A single tyrosine, set in a loop among aliphatic and charged neighbours, is the only aromatic residue at this site on a transglycosylase SLT domain-containing protein from unclassified Caudoviricetes.

Target sequence: MFILLESSMPGNHKISSHIPKGLTEWEIFTLALIDVESEYQDSIVNKKTGARGVLQIMPIYVKECNRLQNQKVYSFEDAYNPVKSVEMLNIINPEKDIELTIKRHNPRAGKWYRKRILDKMDKIKKLEEKRRIL

Starting design, a 72-residue minibinder: KRRRTEEELEEIVQRHRSAAGILVVSLAKTSDDDDSKARAPDIFPLVMEYLAELEFDDDDDEFRELFLERAR

The predicted pose of the binder on its target:
Amino acid sequence: MFILLESSMPGNHKISSHIPKGLTEWEIFTLALIDVESEYQDSIVNKKTGARGVLQIMPIYVKECNRLQNQKVYSFEDAYNPVKSVEMLNIINPEKDIELTIKRHNPRAGKWYRKRILDKMDKIKKLEEKRRIL
Amino acid sequence: KRRRTEEELEEIVQRHRSAAGILVVSLAKTSDDDDSKARAPDIFPLVMEYLAELEFDDDDDEFRELFLERAR
Repeated sequence: MFILLESSMPGNHKISSHIPKGLTEWEIFTLALIDVESEYQDSIVNKKTGARGVLQIMPIYVKECNRLQNQKVYSFEDAYNPVKSVEMLNIINPEKDIELTIKRHNPRAGKWYRKRILDKMDKIKKLEEKRRIL
Repeated sequence: KRRRTEEELEEIVQRHRSAAGILVVSLAKTSDDDDSKARAPDIFPLVMEYLAELEFDDDDDEFRELFLERAR
């Protein structure tokens, strides 16, 4: 069934090559997520929750990363470090499943959180469609 | 606050360069093959172009182009 993709759409192959040439879909998602969480501000703090940095990392997120690594690799201070924040994102989300990651990253968020992220991704994908040679 | 100052534009450029750098480093860490290493110089300008698309509306083409010129 899956290998026998009966598609009347020649663009199915084009859609796949449209995204991977520059950035993978996960990389596009990572940019969109950072934009929604912090607008790329590495020192921002949510005063109500204490979430820190570009990905608005919480202390429990850091603890889970260390548990998965079987050692204390990260501290909550590392949430201010954008590279370490993306490392933690990837550790928590090894499947690189965008829908699952959205739910994990803000489980209490309503539909707007998901929609904001996906709309930003779509803007990038549409630009990629127009400028895929670059 | 419809028009950005030069200082605001520079802050936006700097933040987005940091984001592009984050992605480049992330690519290096998630793949050990030569294709990933060869991607880094090619993807930085693309990431900046994508970030400009997120930051600027169609009405702001002049600032978007200035942003891209400053980012190069």

All structures and changes in binding described here are computed, and none is confirmed by measurement. Each candidate mutates the incumbent, the best binder so far, and its mutations carry forward only if it replaces that incumbent.

Problem: Is threonine 30 to aspartate predicted to weaken or strengthen association with the target?

Solution: Neither, and the incumbent stays. In the binder's first helix, Thr30 only grazes target Asn90, whereas aspartate forms a salt bridge with target Lys96. The cost of drawing both charges away from water may cancel the gain.

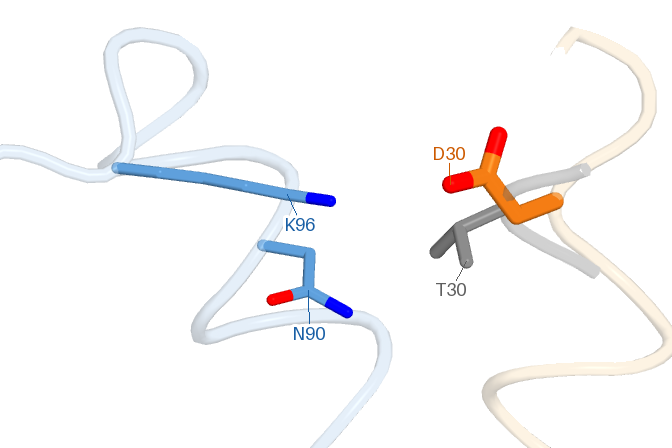
Threonine 30 to aspartate, with the old side chain gray, the new one orange, and target Asn90 and Lys96 blue. The close-ups each come from a single predicted structure, whose polar contacts are dashed; a bond that most other predictions lack is treated as absent in the text.

Problem: True or false: arginine 39 to histidine changes predicted binding very little.

Solution: False; predicted binding deteriorates. From the second helix, Arg39 forms a salt bridge with target Glu27 and a hydrogen bond to the backbone of target Gly22. The variant cannot be placed reliably, but histidine, shorter and mostly uncharged, probably cannot supply these interactions.

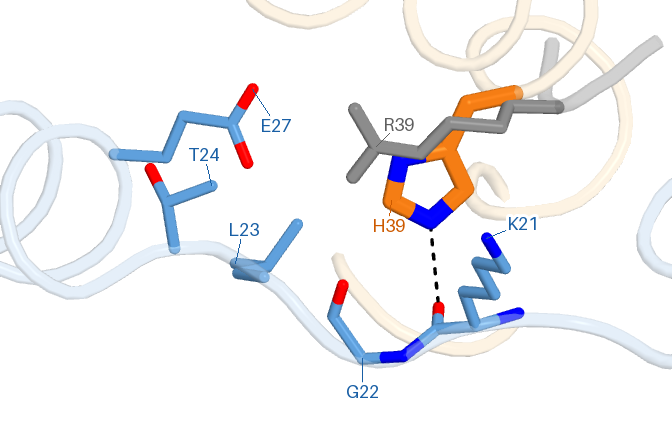
Arginine 39 to histidine, beside target Gly22 and Glu27.

Problem: With arginine 15 to methionine, lysine 29 to arginine and leucine 46 to tryptophan, would the modelled complex be more or less stable?

Solution: Far less stable, by prediction. In the incumbent, Arg15 hydrogen-bonds to the backbone of target Glu39, Lys29 pairs with target Glu87, and Leu46 rests against target Gly22. Tryptophan may be too bulky, but with no dependable structure and simultaneous mutations, the cause stays open.

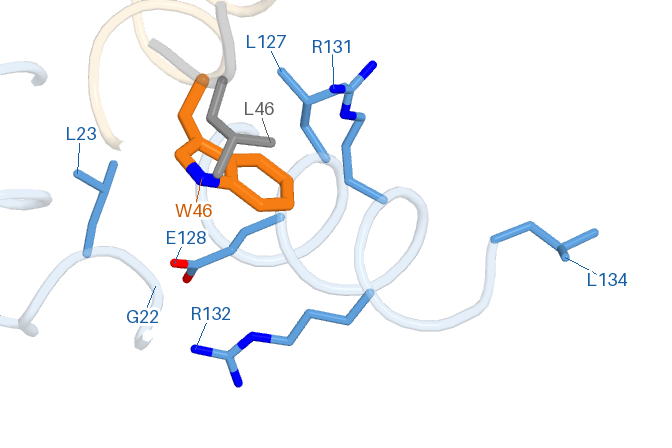
Leucine 46 to tryptophan, near target Gly22, Leu23, Glu128 and Arg131.

Problem: Could you say whether leucine 27 to phenylalanine is likely to hurt the interaction?

Solution: No, it is predicted to help, and this candidate becomes the incumbent. Leu27, in the first helix, lies against target Glu27 alone, while phenylalanine also reaches target Leu23, Thr30 and Leu31. The ring probably covers this largely nonpolar patch more fully. Binder Tyr50 takes over from Val47 against target Leu31, and binder Arg39 loses its hydrogen bond to the target backbone.

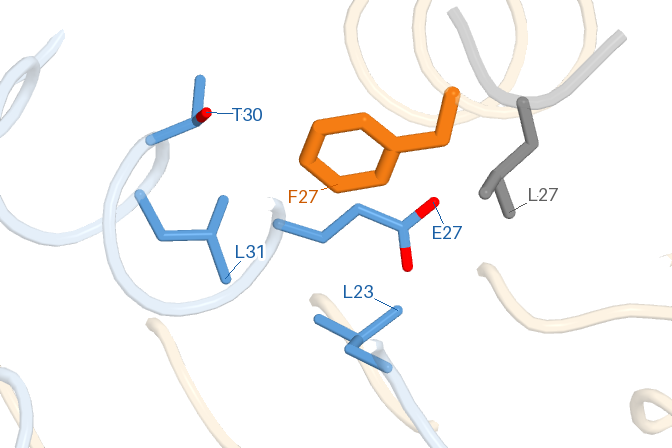
Leucine 27 to phenylalanine, with target Leu23, Glu27, Thr30 and Leu31.

Problem: Does tyrosine 50 to leucine weaken or strengthen the modelled association?

Solution: It greatly weakens the predicted association. Tyr50, in the second helix, nestles among target Leu23, Leu31, Ile124 and Leu127 and hydrogen-bonds to target Glu128. No trustworthy arrangement emerges for leucine, which lacks the hydroxyl and presumably leaves this hydrophobic space underfilled.

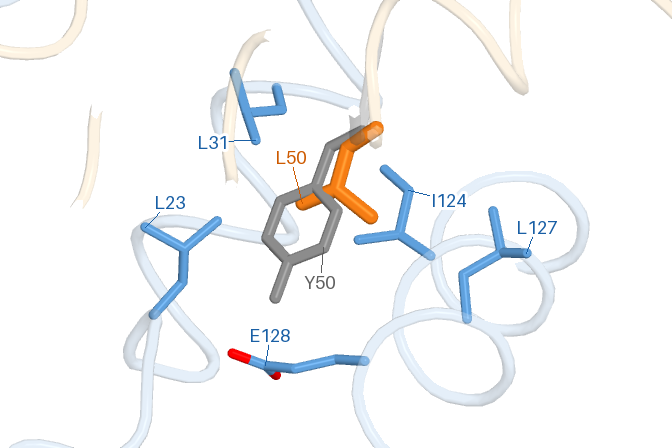
Tyrosine 50 to leucine, among target Leu23, Leu31, Ile124, Leu127 and Glu128.

Problem: True or false: serine 26 to phenylalanine with arginine 39 to asparagine changes predicted binding very little.

Solution: False; predicted binding deteriorates sharply. The incumbent's Ser26, in the first helix, sits against target Val86, and its Arg39 pairs with target Glu27. The variant's placement is uncertain, so crowding by the ring and loss of the charge are both only plausible causes.

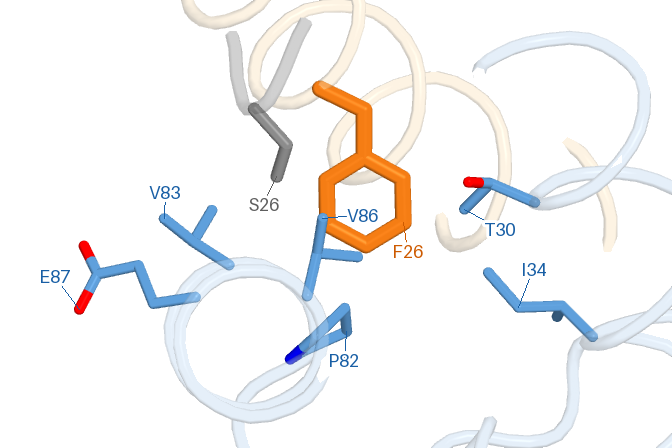
Serine 26 to phenylalanine, laid onto the earlier design's pose, near target Pro82, Val83 and Val86.

Problem: If arginine 15 to histidine and phenylalanine 27 to tryptophan went in, would the complex be more or less stable?

Solution: Less stable, as modelled. His15 keeps contact with target Tyr40 and Gln41 but loses the hydrogen bond to target Glu39. Trp27 retains only target Glu27, giving up target Leu23, Thr30 and Leu31. The larger ring may fit poorly, though neither mutation is tested alone.

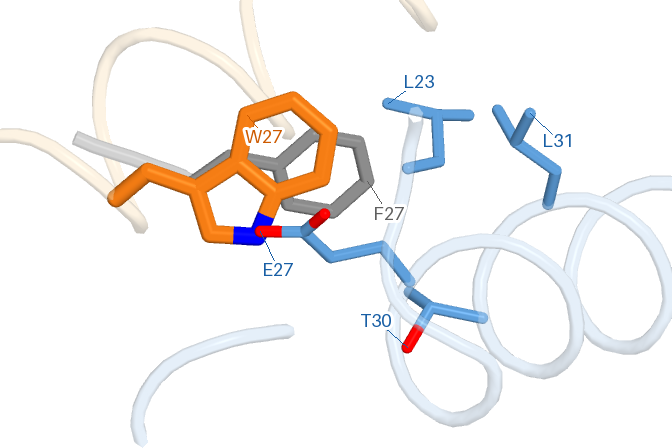
Phenylalanine 27 to tryptophan, with target Leu23, Glu27, Thr30 and Leu31.

Problem: Would you expect alanine 19 to methionine to hurt the interaction?

Solution: No, predicted binding improves, and Met19 joins the incumbent. Alanine at this first-helix position touches only target Tyr40, while the long, flexible methionine also reaches target Pro82. The added nonpolar contact may explain the gain. Elsewhere in the binder, Arg39 regains its hydrogen bond and Leu46 adds contacts, while Arg15 lets go of the target.

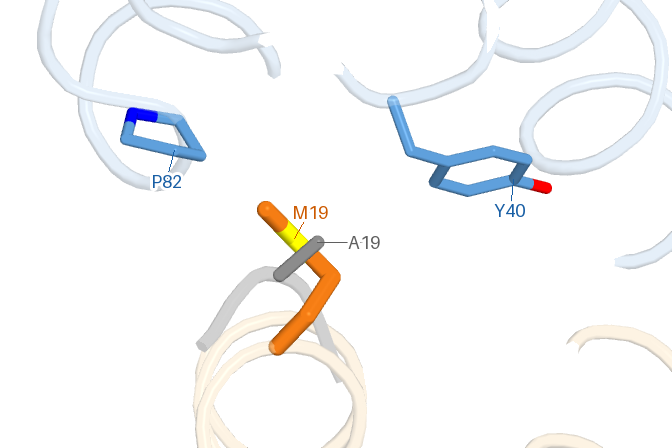
Alanine 19 to methionine, beside target Tyr40 and Pro82.

Problem: Do serine 26 to alanine and glutamate 49 to aspartate weaken or strengthen the association?

Solution: They are predicted to strengthen it, and both carry forward. Ala26 meets target Val83 as well as Val86, and binder Lys29 and Thr30 settle against those valines. Asp49 preserves the glutamate's salt bridge with target Arg131. Removing a hydroxyl beside nonpolar residues could help, but the credit belongs to the pair.

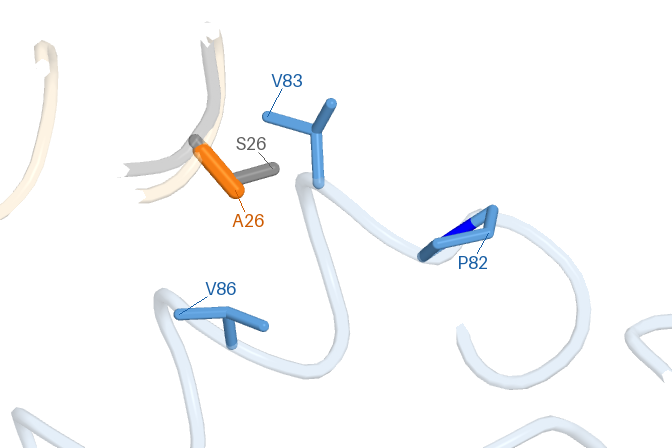
Serine 26 to alanine, facing target Pro82, Val83 and Val86.

Problem: True or false: isoleucine 22 to alanine, leucine 46 to valine and aspartate 60 to glutamate together change predicted binding very little.

Solution: False; predicted binding improves, giving a new incumbent. Ala22 only brushes target Pro82, where isoleucine packs. Val46 keeps target Leu23 and Glu128 but drops Gly22 and Arg131, and binder loop position 60 makes no lasting contact either way. Smaller side chains may let the helices seat better, since binder Met19 now reaches target Val54 and binder Val25 reaches target Val83. Other contacts are lost, however, and no mutation is isolated.

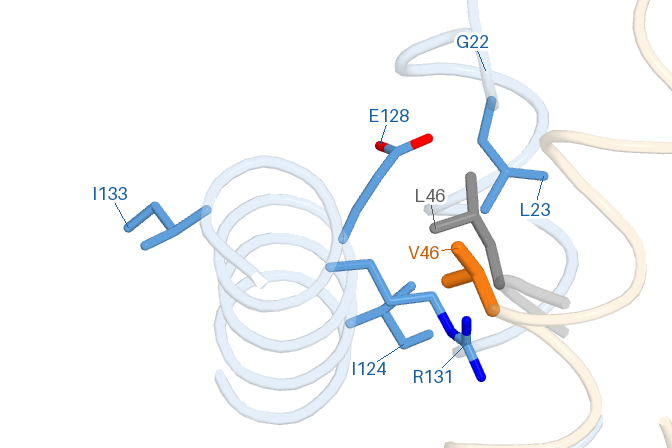
Leucine 46 to valine, near target Gly22, Leu23, Glu128 and Arg131.

Problem: With glutamate 53 to aspartate, would the complex be more or less stable?

Solution: About equally stable, by prediction, so Glu53 stays in the second helix. The shorter aspartate loses touch with target Leu127 but keeps the salt bridge to target Lys123, which may be the more useful interaction.

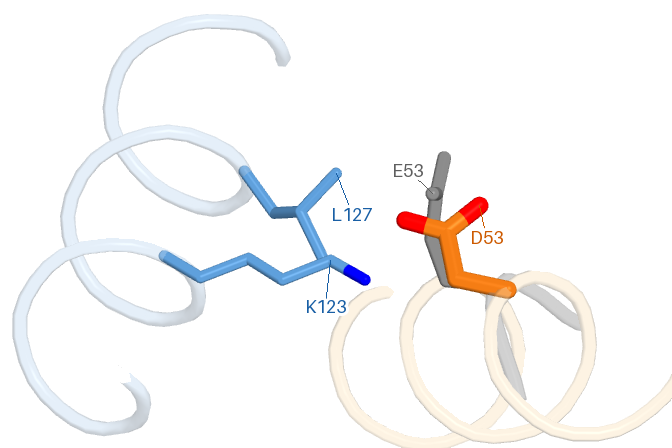
Glutamate 53 to aspartate, beside target Lys123 and Leu127.

Problem: Are arginine 39 to histidine, leucine 54 to asparagine and arginine 72 to glutamine likely to hurt the interaction?

Solution: Yes, they are predicted to hurt it. His39 still touches target Lys21 but loses the bonds to target Gly22 and Glu27. Asn54 trades packing against target Asp35 and Tyr40 for a hydrogen bond to that aspartate. Gln72 removes a positive charge near target Arg131, apparently too little to compensate.

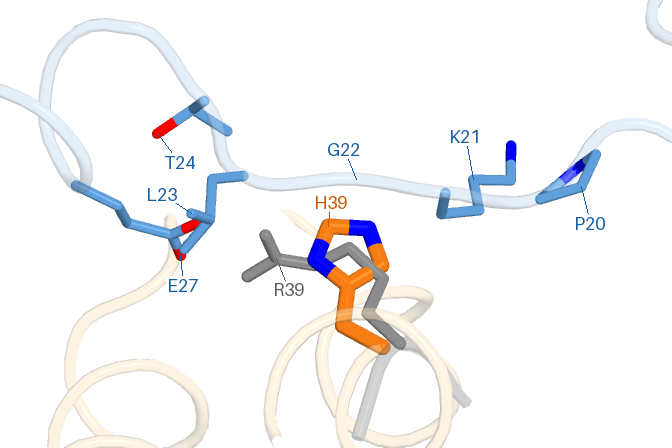
Arginine 39 to histidine, with target Lys21, Gly22 and Glu27.

Problem: Does valine 25 to glutamate weaken or strengthen the modelled association?

Solution: It does neither, and Val25 remains. Both side chains lean on target Val83 from the first helix. Glutamate's carbon stem probably supplies the contact while its charge stays in water.

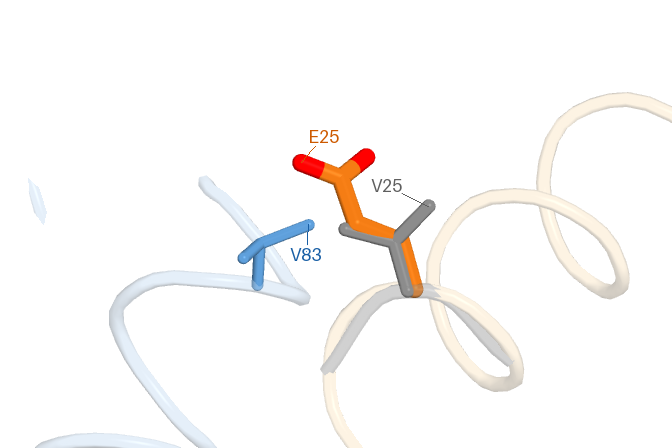
Valine 25 to glutamate, beside target Val83.

Problem: True or false: in the present incumbent, arginine 39 to histidine alone changes predicted binding very little.

Solution: False; predicted binding deteriorates. Histidine keeps contact with target Lys21, but the salt bridge to target Glu27 and the hydrogen bond to target Gly22 disappear. With nothing else mutated, arginine's reach and charge are the likely explanation.

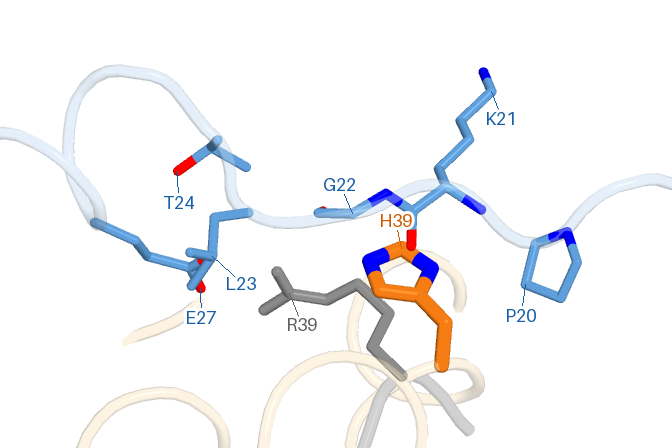
Arginine 39 to histidine, beside target Pro20 through Thr24 and Glu27.

Problem: If aspartate 42 to glutamate went into the binder, would the complex be more or less stable?

Solution: About equally stable, as computed, so the incumbent stands. Either second-helix residue merely skims the target loop around Pro20 and Gly22. A salt bridge between binder Asp32 and target Lys96 disappears without evident cost.

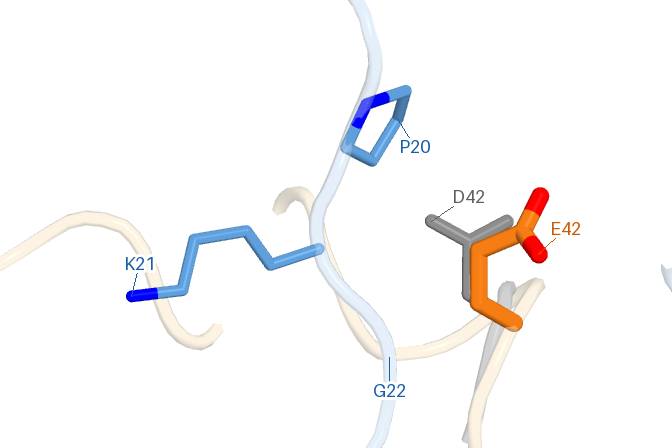
Aspartate 42 to glutamate, near target Pro20, Lys21 and Gly22.

Problem: Can you tell whether leucine 66 to isoleucine is likely to hurt the interaction?

Solution: No, predicted binding stays about the same, and Leu66 is retained. Neither side chain makes lasting contact with the target from the third helix, which probably explains the indifference.

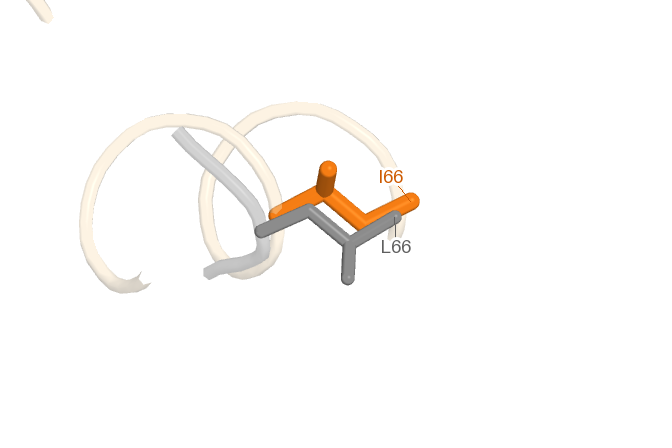
Leucine 66 to isoleucine, with no target residue close enough to draw.

Problem: Do arginine 39 to histidine, aspartate 42 to glutamate and leucine 68 to arginine weaken or strengthen the association?

Solution: They are predicted to weaken it. His39 only grazes the arginine's partners, target Gly22 and Glu27, and binder Ile43 leaves that glycine. Glu42 now rests on target Lys21, while binder position 68 stays off the interface. Losing Arg39 is the likeliest cause, given its effect alone.

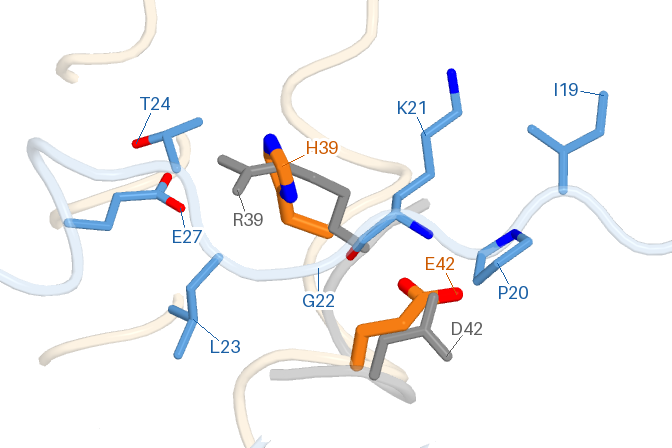
Arginine 39 to histidine and aspartate 42 to glutamate, near target Lys21, Gly22, Thr24 and Glu27.

Problem: True or false: alanine 26 to arginine with arginine 39 to tyrosine changes predicted binding very little.

Solution: False; predicted binding deteriorates greatly, and the binder shifts on the target. Arg26 touches target Val83 and Glu87 but loses Val86. Tyr39 lies against target Ile19, abandoning target Gly22 and Glu27. Crowding at one position and lost polar bonds at the other may both contribute.

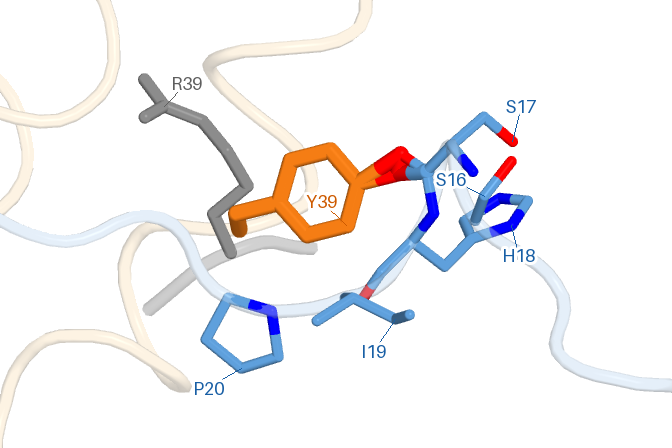
Arginine 39 to tyrosine, with the old binder laid onto the new pose, near target Ser16 through Pro20.

The best design is the incumbent carrying Met19, Ala22, Ala26, Phe27, Val46, Asp49 and Glu60. It is predicted to bind far better than the start, through a confidently modelled interface.

Final sequence: KRRRTEEELEEIVQRHRSMAGALVVAFAKTSDDDDSKARAPDIFPVVMDYLAELEFDDDEDEFRELFLERAR

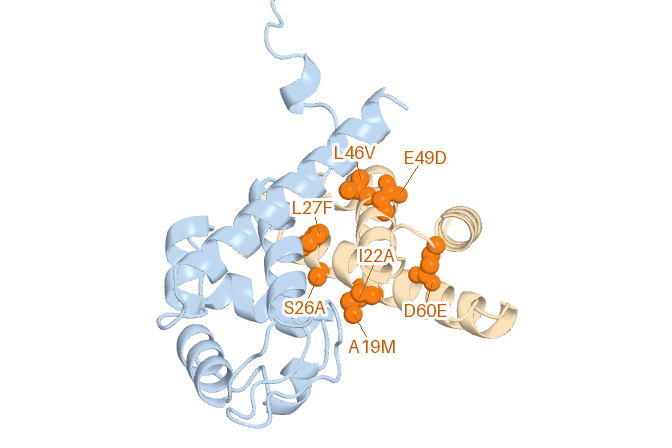
The final complex, with the target pale blue, the binder pale orange, and side chains that differ from the start as orange spheres.

The predictions favor a binder that covers the target's nonpolar patches with two helices. The first wants a long, flexible methionine at 19 against target Tyr40 and Pro82, and phenylalanine at 27 over target Leu23 and Leu31. The second wants tyrosine at 50, which in the final model meets target Tyr40, Ile124 and Leu127 and hydrogen-bonds to target Asp35. It also wants arginine at 39 to reach target Glu27 and Gly22. Small nonpolar residues appear to suit binder positions 22, 26 and 46, although that evidence comes from combined mutations.

Around this core, binder Lys29, Asp49 and Glu53 complement target Glu87, Arg131 and Lys123 respectively, while binder positions 25, 30, 42, 53 and 66 tolerate the substitutions tried. The predictions argue against replacing the binder's Arg39 or shrinking its Tyr50 and, more tentatively, against bulky residues at 26 or tryptophan at 27 or 46.